Fitting a helical minibinder to a NIPSNAP domain

The chemical problem at this site was to cover a greasy surface while accommodating the positive charges around it. The target, a NIPSNAP domain-containing protein from Ramlibacter, presented methionine, leucine and proline across a helical stretch and a neighboring loop, with arginines close by. Burying nonpolar groups is generally favorable, but burying a charge without a partner is costly.

The target sequence, possibly a single domain of the protein, was: MYTFIREVSFKTMADMMRGLPVAQRMVKHYKEVGGVDIQIQRALSGSPVCVRFVAQLDSLDEWQRVQSKIATDPEFHKMLGEMGPLVDGGRTNDQLWQS

The starting design, an 83-residue minibinder, was: MDEEREYRFEFLFDVVRRFENTPDYEESRDKLKEYRERFENGDYDAEDLVEELEELFAVLFKYDPDPLWQDALREALELIRNA

Predicted structure:
């Protein structure tokens, strides 16, 4: 069992309010295209504009296959274009954990 | 479109949730539910609603005056004022 975590910081609160609906569509797209369930977690302490995308994974090979498929998906690229201006890319942090 | 508007109040509930273990939690949560209904129904004066929200959160932030969360709250209230 593996856990993938992407921690994203929005530039401002206004950007977060605008970005959360886009994030929900991106999560839905991962489910539709790759069969992966991603949970969006909002902060209750620390940075108020920080959000985590969390997935529980059975296989790293399958995860890589899903990510490769998503990487060439035009619909997903459109969502990335919407999200990109809203997030501070320098504060994006990815983690992969094993249990 | 309405999804962005909805997240404005979701954040306010996140702020209230930070104070779950205080004596003012339940009253604050219940007041915020009433304010959300007025906001969603369009049944409010923007200045009056923001003033009531400011008073609600002033009570809560006495327990833990976190400047980052206070700044985020002020920004969120401004978005509600201008909705």
């Amino acid at each position: 069992m593996y856990t993938f975590i992407r921690e994203v910081s929005f530039k401002t609160m206004a950007d977060m309010m605008r970005g959360l609906p886009v994030a929900q569509r991106m999560v839905k797209h991962y489910k539709e295209v790759g069969g992966v369930d991603i949970q969006i977690q909002r902060a209750l302490s620390g940075s108020p504009v920080c959000v985590r995308f969390v997935a529980q994974l059975d296989s790293l090979d399958e995860w890589q296959r899903v990510q490769s498929k998503i990487a060439t998906d035009p619909e997903f690229h459109k969502m990335l274009g919407e999200m990109g201006p809203l997030v501070d890319g320098g504060r994006t942090n990815d983690q992969l954990w094993q249990s | 479109m309405d999804e962005e508007r909805e997240y404005r109040f979701e954040f306010l509930f996140d702020v209230v949730r930070r104070f779950e273990n205080t004596p003012d939690y339940e009253e604050s949560r219940d007041k915020l539910k009433e304010y959300r209904e007025r906001f969603e129904n369009g049944d409010y004066d923007a200045e009056d609603l923001v003033e009531e929200l400011e008073e609600l959160f002033a009570v809560l932030f006495k327990y833990d005056p976190d400047p980052l969360w206070q700044d985020a709250l002020r920004e969120a209230l401004e978005l509600i004022r201008n909705a």

All structures were modelled, and calculation rather than experiment decided whether an edit strengthened binding, weakened it or left it alone.

The binder began with two helices against the target. Helix 1 ran from the target's Pro21 and Met17 toward its Arg42 and Leu44. Helix 4 lay against the target's Met13 and Ala14, and its Trp69 covered the target loop from Ala43 to Pro48. Each candidate was made from, and compared with, the working design, meaning the best one up to that point.

1. The first candidate had tyrosine in place of Glu3, glutamine in place of Asp14 and methionine in place of Ala72. It was a far poorer predicted binder, with no dependable docked position. Beforehand, the binder's Glu3 had rested on the target's Pro21, its Asp14 had formed a salt bridge with the target's Arg42, and its Ala72 had sat against the target's Pro48. Removing a charge partner or crowding the proline could each have hurt, but the edits could not be judged separately. The starting design stayed.

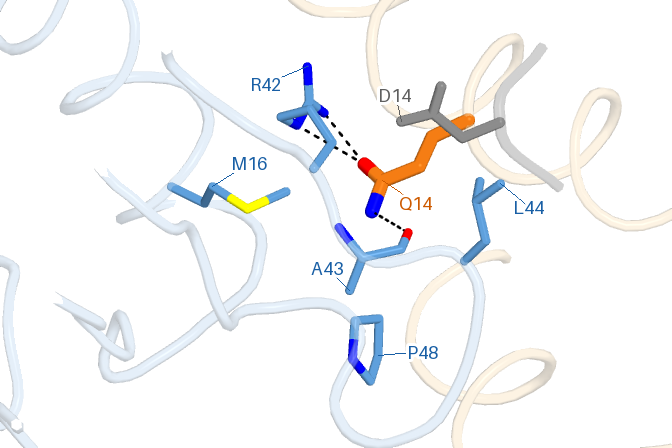
Glutamine in place of the binder's Asp14 near the target's Arg42, Leu44 and Pro48, with the old side chain in gray, the new one in orange and target residues in blue. Here and below, any dashes link polar atoms that lie close in one sampled model; some don't hold up in repeat predictions, and the text doesn't count them.

2. Lysine in place of Arg17, on helix 1, left predicted binding about level. The arginine had stood close to the target's Arg42, positive beside positive, whereas the lysine lay against the target's Leu44. Any relief from repulsion was apparently too small to matter, and the edit was not kept.

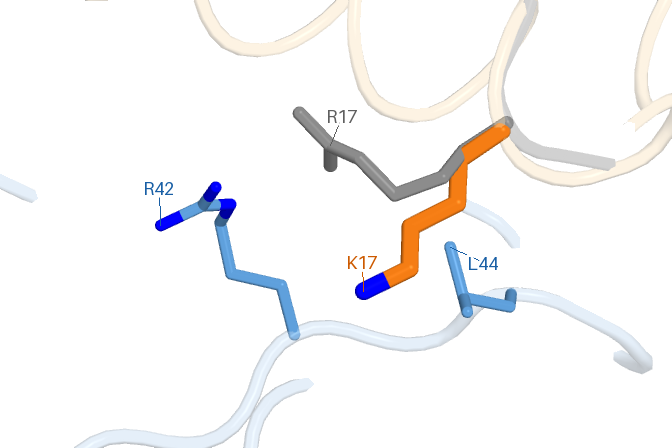
Lysine in place of the binder's Arg17, with the target's Arg42 and Leu44.

3. Tryptophan in place of Glu4, near the start of helix 1, was disfavored by the calculation. The glutamate had lain against the target's Met17 and Arg18. The indole kept those neighbors and also reached the target's Pro21, so broader contact did not pay. An acid probably suited the nearby arginine better than a neutral ring, and the glutamate stayed.

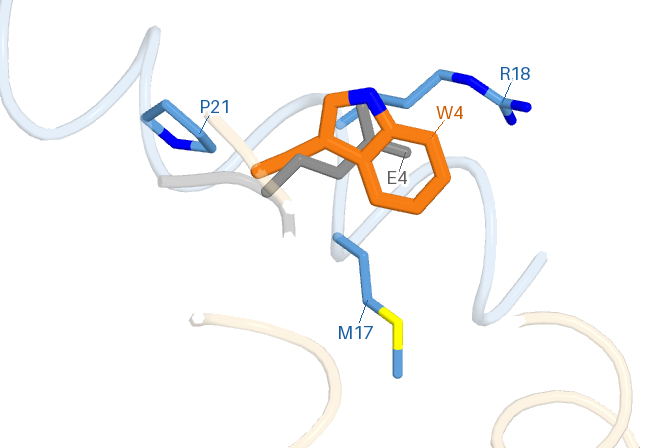
Tryptophan in place of the binder's Glu4, with the target's Met17, Arg18 and Pro21.

4. With valine in place of Ala72, the candidate was a much poorer predicted binder and could not be placed reliably on the target. The alanine's methyl group on helix 4 had met the target's Pro48 directly. Valine branches right beside the backbone, so it probably demanded room that this close approach did not offer. Alanine was retained.

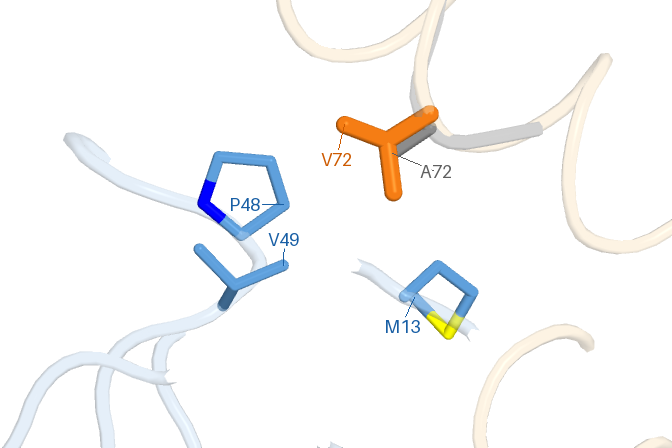
Valine in place of the binder's Ala72, with the target's Met13, Pro48 and Val49.

5. Glutamine in place of Tyr7, together with alanine in place of Arg36, was strongly disfavored by the calculation. No credible complex emerged. The tyrosine had covered the target's Leu20 and Pro21 and hydrogen-bonded to its Gln24, while the binder's Arg36, on helix 2, had made no lasting contact. Loss of the ring was the more obvious suspect, though neither edit was tested alone, and both were set aside.

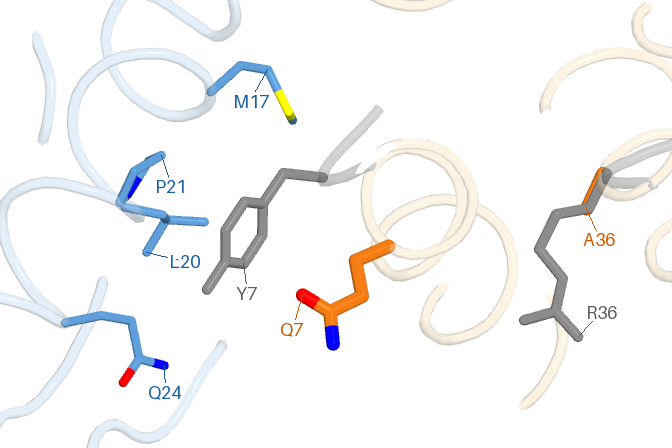
The variant with glutamine in place of Tyr7 and alanine in place of Arg36, overlaid on the earlier design's pose beside the target's Met17, Leu20, Pro21 and Gln24.

6. This candidate combined glutamine in place of Tyr7, tryptophan in place of Arg17 and tyrosine in place of Ala76. It was a far poorer predicted binder, again without a trustworthy pose. Besides giving up the ring at binder position 7, it put bulky aromatics where an arginine had neighbored the target's Arg42 and an alanine had grazed the target's Met13. Crowding was plausible but could not be pinned on one edit. None was kept.

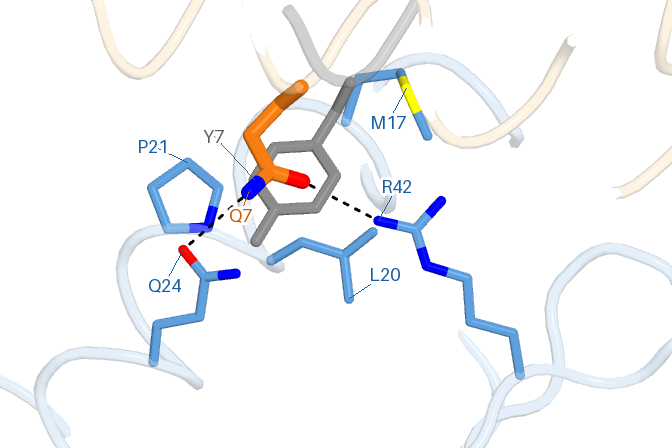
Glutamine in place of the binder's Tyr7, with the target's Met17, Leu20, Pro21, Gln24 and Arg42.

7. Next came glutamine in place of Tyr7, alanine in place of Arg36 and glutamate in place of Leu68. The calculation favored this combination. The binder's Gln7 lay against the target's Met17, Leu20 and Pro21, and hydrogen-bonded to its Arg42 instead of its Gln24. Ala36 stayed clear of the target. On helix 4, where leucine had only skimmed the target's Gly46 and Pro48, Glu68 settled against that proline. The binder's Glu4 also gained a salt bridge to the target's Arg18.

Only Glu68 distinguished this candidate from candidate 5, so it made the difference in that background, and glutamine at position 7 was evidently acceptable in the right company. Added negative charge may have suited an arginine-bearing site, although Glu68 formed no salt bridge to the target. All three edits entered the working design.

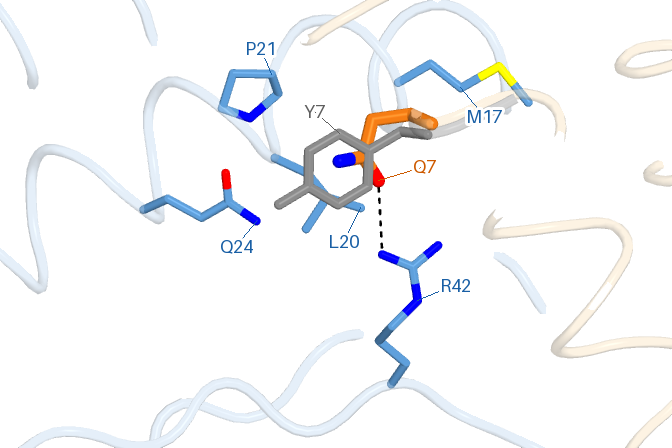
Glutamine in place of the binder's Tyr7, among the target's Met17, Leu20, Pro21, Gln24 and Arg42.

8. Lysine in place of Arg17, tried on the new working design, was neither favored nor disfavored by the calculation. Both side chains leaned on the target's Leu44, presumably because either could offer it a stretch of hydrocarbon. Arginine remained.

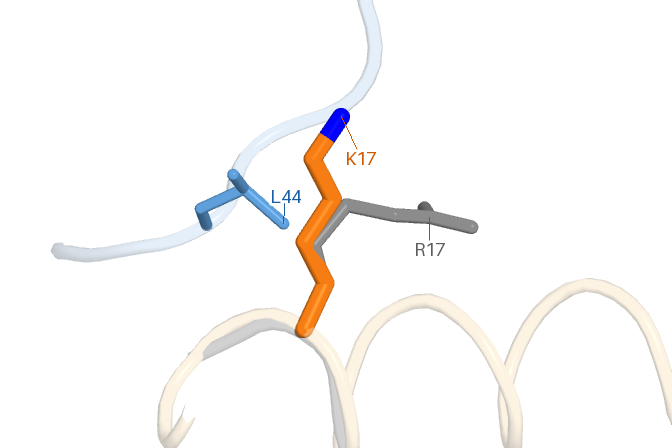
Lysine in place of the binder's Arg17, beside the target's Leu44.

9. Isoleucine in place of Ala72 and methionine in place of Leu79 gave a much poorer predicted binder, whose docking was uncertain. The alanine had been tucked against the target's Met13 and Pro48, and the leucine against its Ala14 and Met17. Although the edits were not separated, the result echoed valine at binder position 72 and fitted the idea of a cramped space there. Both were dropped.

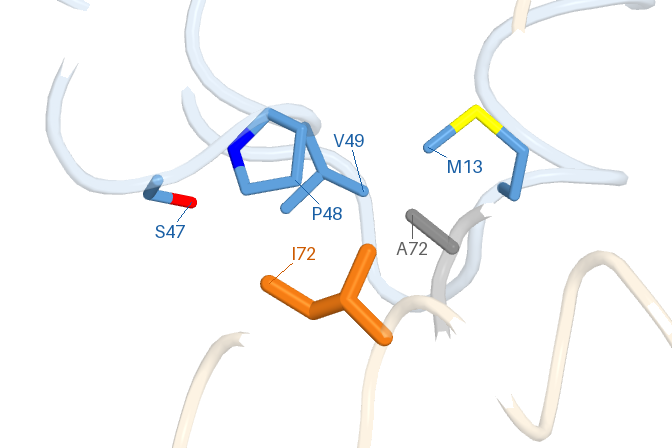
Isoleucine in place of the binder's Ala72, with the target's Met13, Ser47, Pro48 and Val49.

10. Tryptophan in place of Glu10, paired with methionine in place of Leu79, was disfavored by the calculation. The glutamate had only brushed the target's Arg42 in the working design, and the indole now lay against it. The methionine kept the leucine's partners, the target's Ala14 and Met17. However, the binder's Glu3 lost touch with the target's Pro21, and its Glu4 no longer nestled against the target's Met17 and Arg18. The large ring may have displaced helix 1 while removing a useful charge, but the methionine could have contributed too. Neither edit survived.

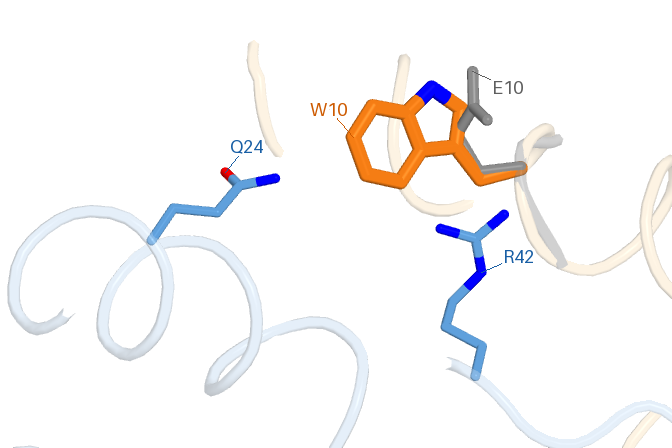
Tryptophan in place of the binder's Glu10, with the target's Gln24 and Arg42.

11. Lysine in place of Arg29 made an essentially equivalent predicted binder. Neither side chain engaged the target consistently from this position on helix 2, and the charge was conserved. The working design was unchanged.

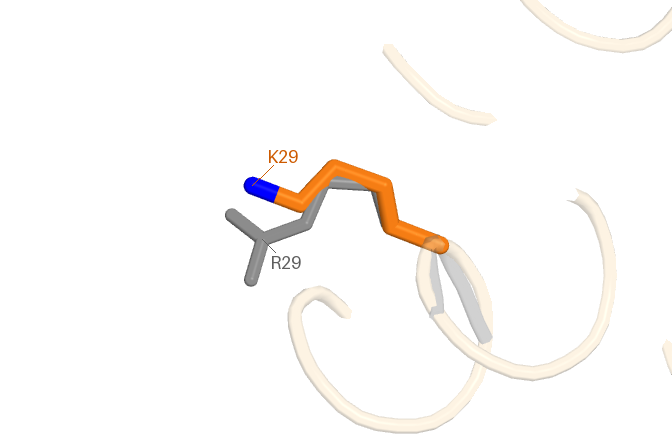
Lysine in place of the binder's Arg29, with no target residue near enough to be drawn.

12. The next edits were serine in place of Phe11, glutamate in place of Arg18 and alanine in place of Leu79. The calculation disfavored them heavily and found no convincing arrangement of the two chains. The phenylalanine had spanned the target's Met13 and Pro48, the arginine had lain along the target's Leu44 and hydrogen-bonded to its backbone, and the leucine had covered the target's Ala14 and Met17. Stripping away nonpolar surface and a hydrogen-bond donor together was probably too much, though their separate costs were unknown. All were discarded.

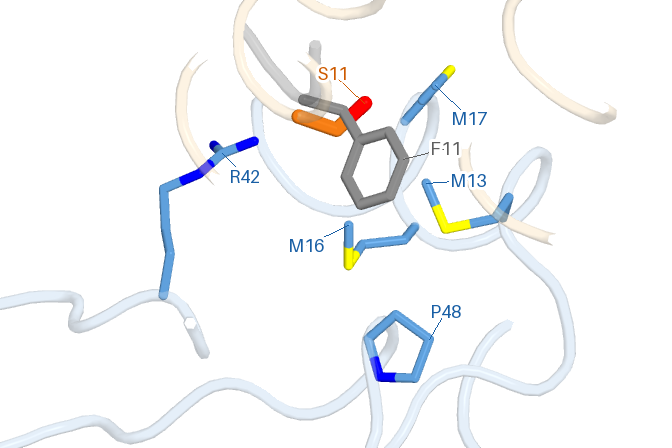
Serine in place of the binder's Phe11, in the variant overlaid on the earlier design's pose, with the target's Met13, Met17 and Pro48.

13. Methionine in place of Arg8, on helix 1, produced a better predicted binder. The arginine had rested on the target's Met17, whereas the methionine made only glancing contact with it, so the contacts did not explain the gain. Possibly it helped to remove a positive charge from beside a nonpolar patch bordered by arginines. Met8 joined the working design.

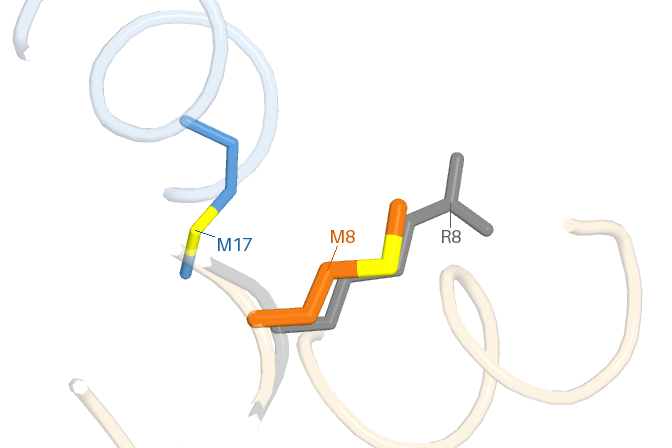
Methionine in place of the binder's Arg8, beside the target's Met17.

14. Lysine in place of Arg17, now with valine in place of Ala76, was favored by the calculation. The lysine kept contact with the target's Leu44 without the arginine's close approach to the target's Arg42. The valine sat firmly against the target's Met13, which alanine had scarcely reached. The gain came even though the binder's Phe11 drew away from the target's Met17 and Pro48. Since lysine alone had twice been neutral, valine filling a small gap was the likelier cause, but it was never tried by itself. Both edits were carried forward.

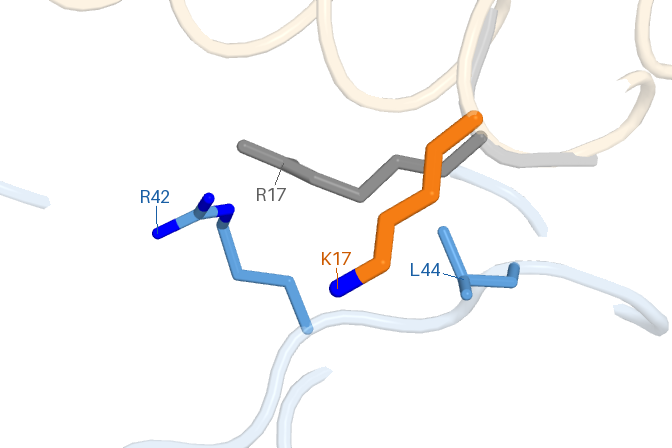
Lysine in place of the binder's Arg17, near the target's Arg42 and Leu44.

15. Phenylalanine in place of Gln7 and leucine in place of Val76 made a poorer predicted binder. The ring kept the glutamine's contacts with the target's Leu20 and Pro21 but traded its Met17 for its Gln24. The leucine reached beyond the target's Met13 to its Met17. Meanwhile, the salt bridge from the binder's Glu4 to the target's Arg18 disappeared. Either larger side chain might have shifted the fit, and both were left behind.

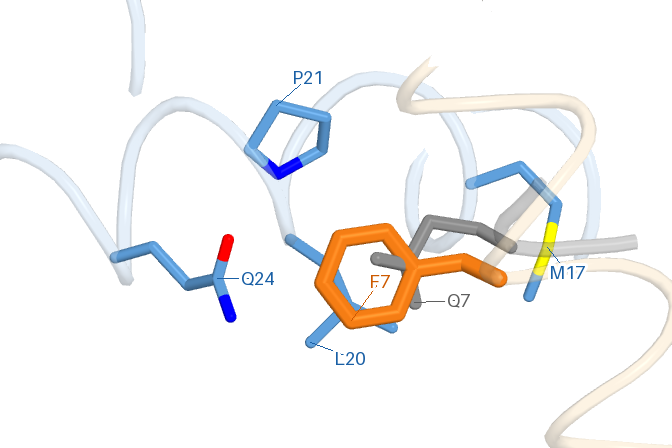
Phenylalanine in place of the binder's Gln7, with the target's Met17, Leu20, Pro21 and Gln24.

16. The calculation disfavored glutamate in place of Asp14. Both acids formed a salt bridge with the target's Arg42 and touched its Leu44, and the binder's Gln7 even regained a hydrogen bond to that arginine. The contacts therefore offered no explanation. Perhaps the longer, more flexible side chain paid more to hold the same pairing. Aspartate stayed.

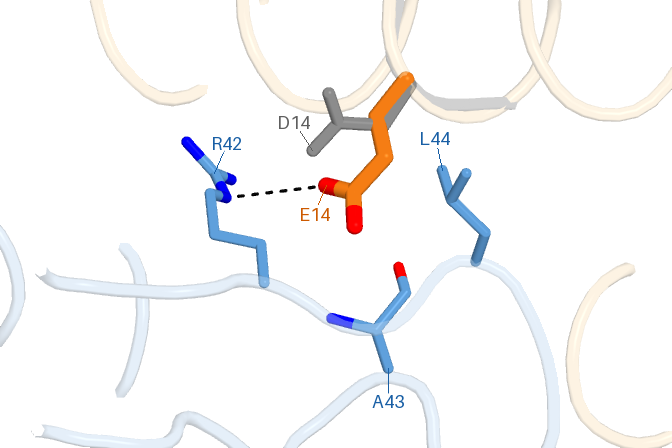
Glutamate in place of the binder's Asp14, with the target's Arg42, Ala43 and Leu44.

The best design overall was candidate 14, a far better predicted binder than the start, with a confidently modelled interface. It carried forward Gln7, Met8, Lys17, Ala36, Glu68 and Val76.

Its sequence was: MDEEREQMFEFLFDVVKRFENTPDYEESRDKLKEYAERFENGDYDAEDLVEELEELFAVLFKYDPDPEWQDALREVLELIRNA

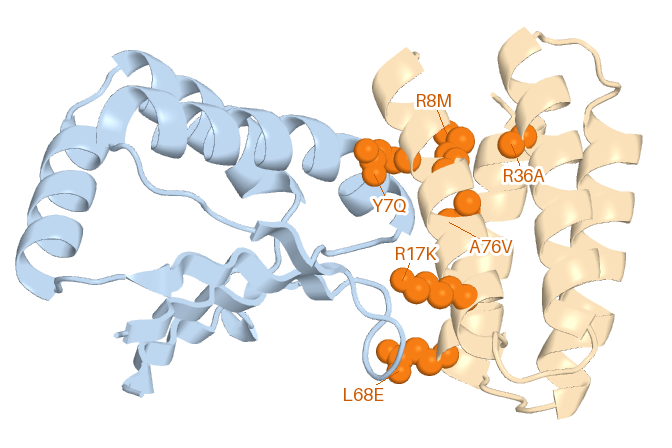
The whole final complex, with the target in pale blue, the binder in pale orange and the side chains that differ from the start as orange spheres.

For this target, the predictions favored acids on helix 1 facing the arginines. In the final model, the binder's Glu3 paired with the target's Arg25, its Glu4 with the target's Arg18, and its Glu10 and Asp14 with the target's Arg42, the shorter acid being preferred at position 14. The target's loop was held by the binder's Trp69, which was never varied, along with the binder's Arg18 and Glu68. Either lysine or arginine served at binder position 17.

Over the target's nonpolar patch, the predictions favored closely fitted side chains on the binder: alanine at 72, methionine over arginine at 8 and, as parts of combinations, glutamine at 7 and valine at 76. The binder's Phe11 and Glu75 met the target's Met13, and its Leu79 met the target's Ala14. The calculations argued against enlarging Ala72, trading acids near the target's arginines for tryptophan, and removing several anchoring side chains at once.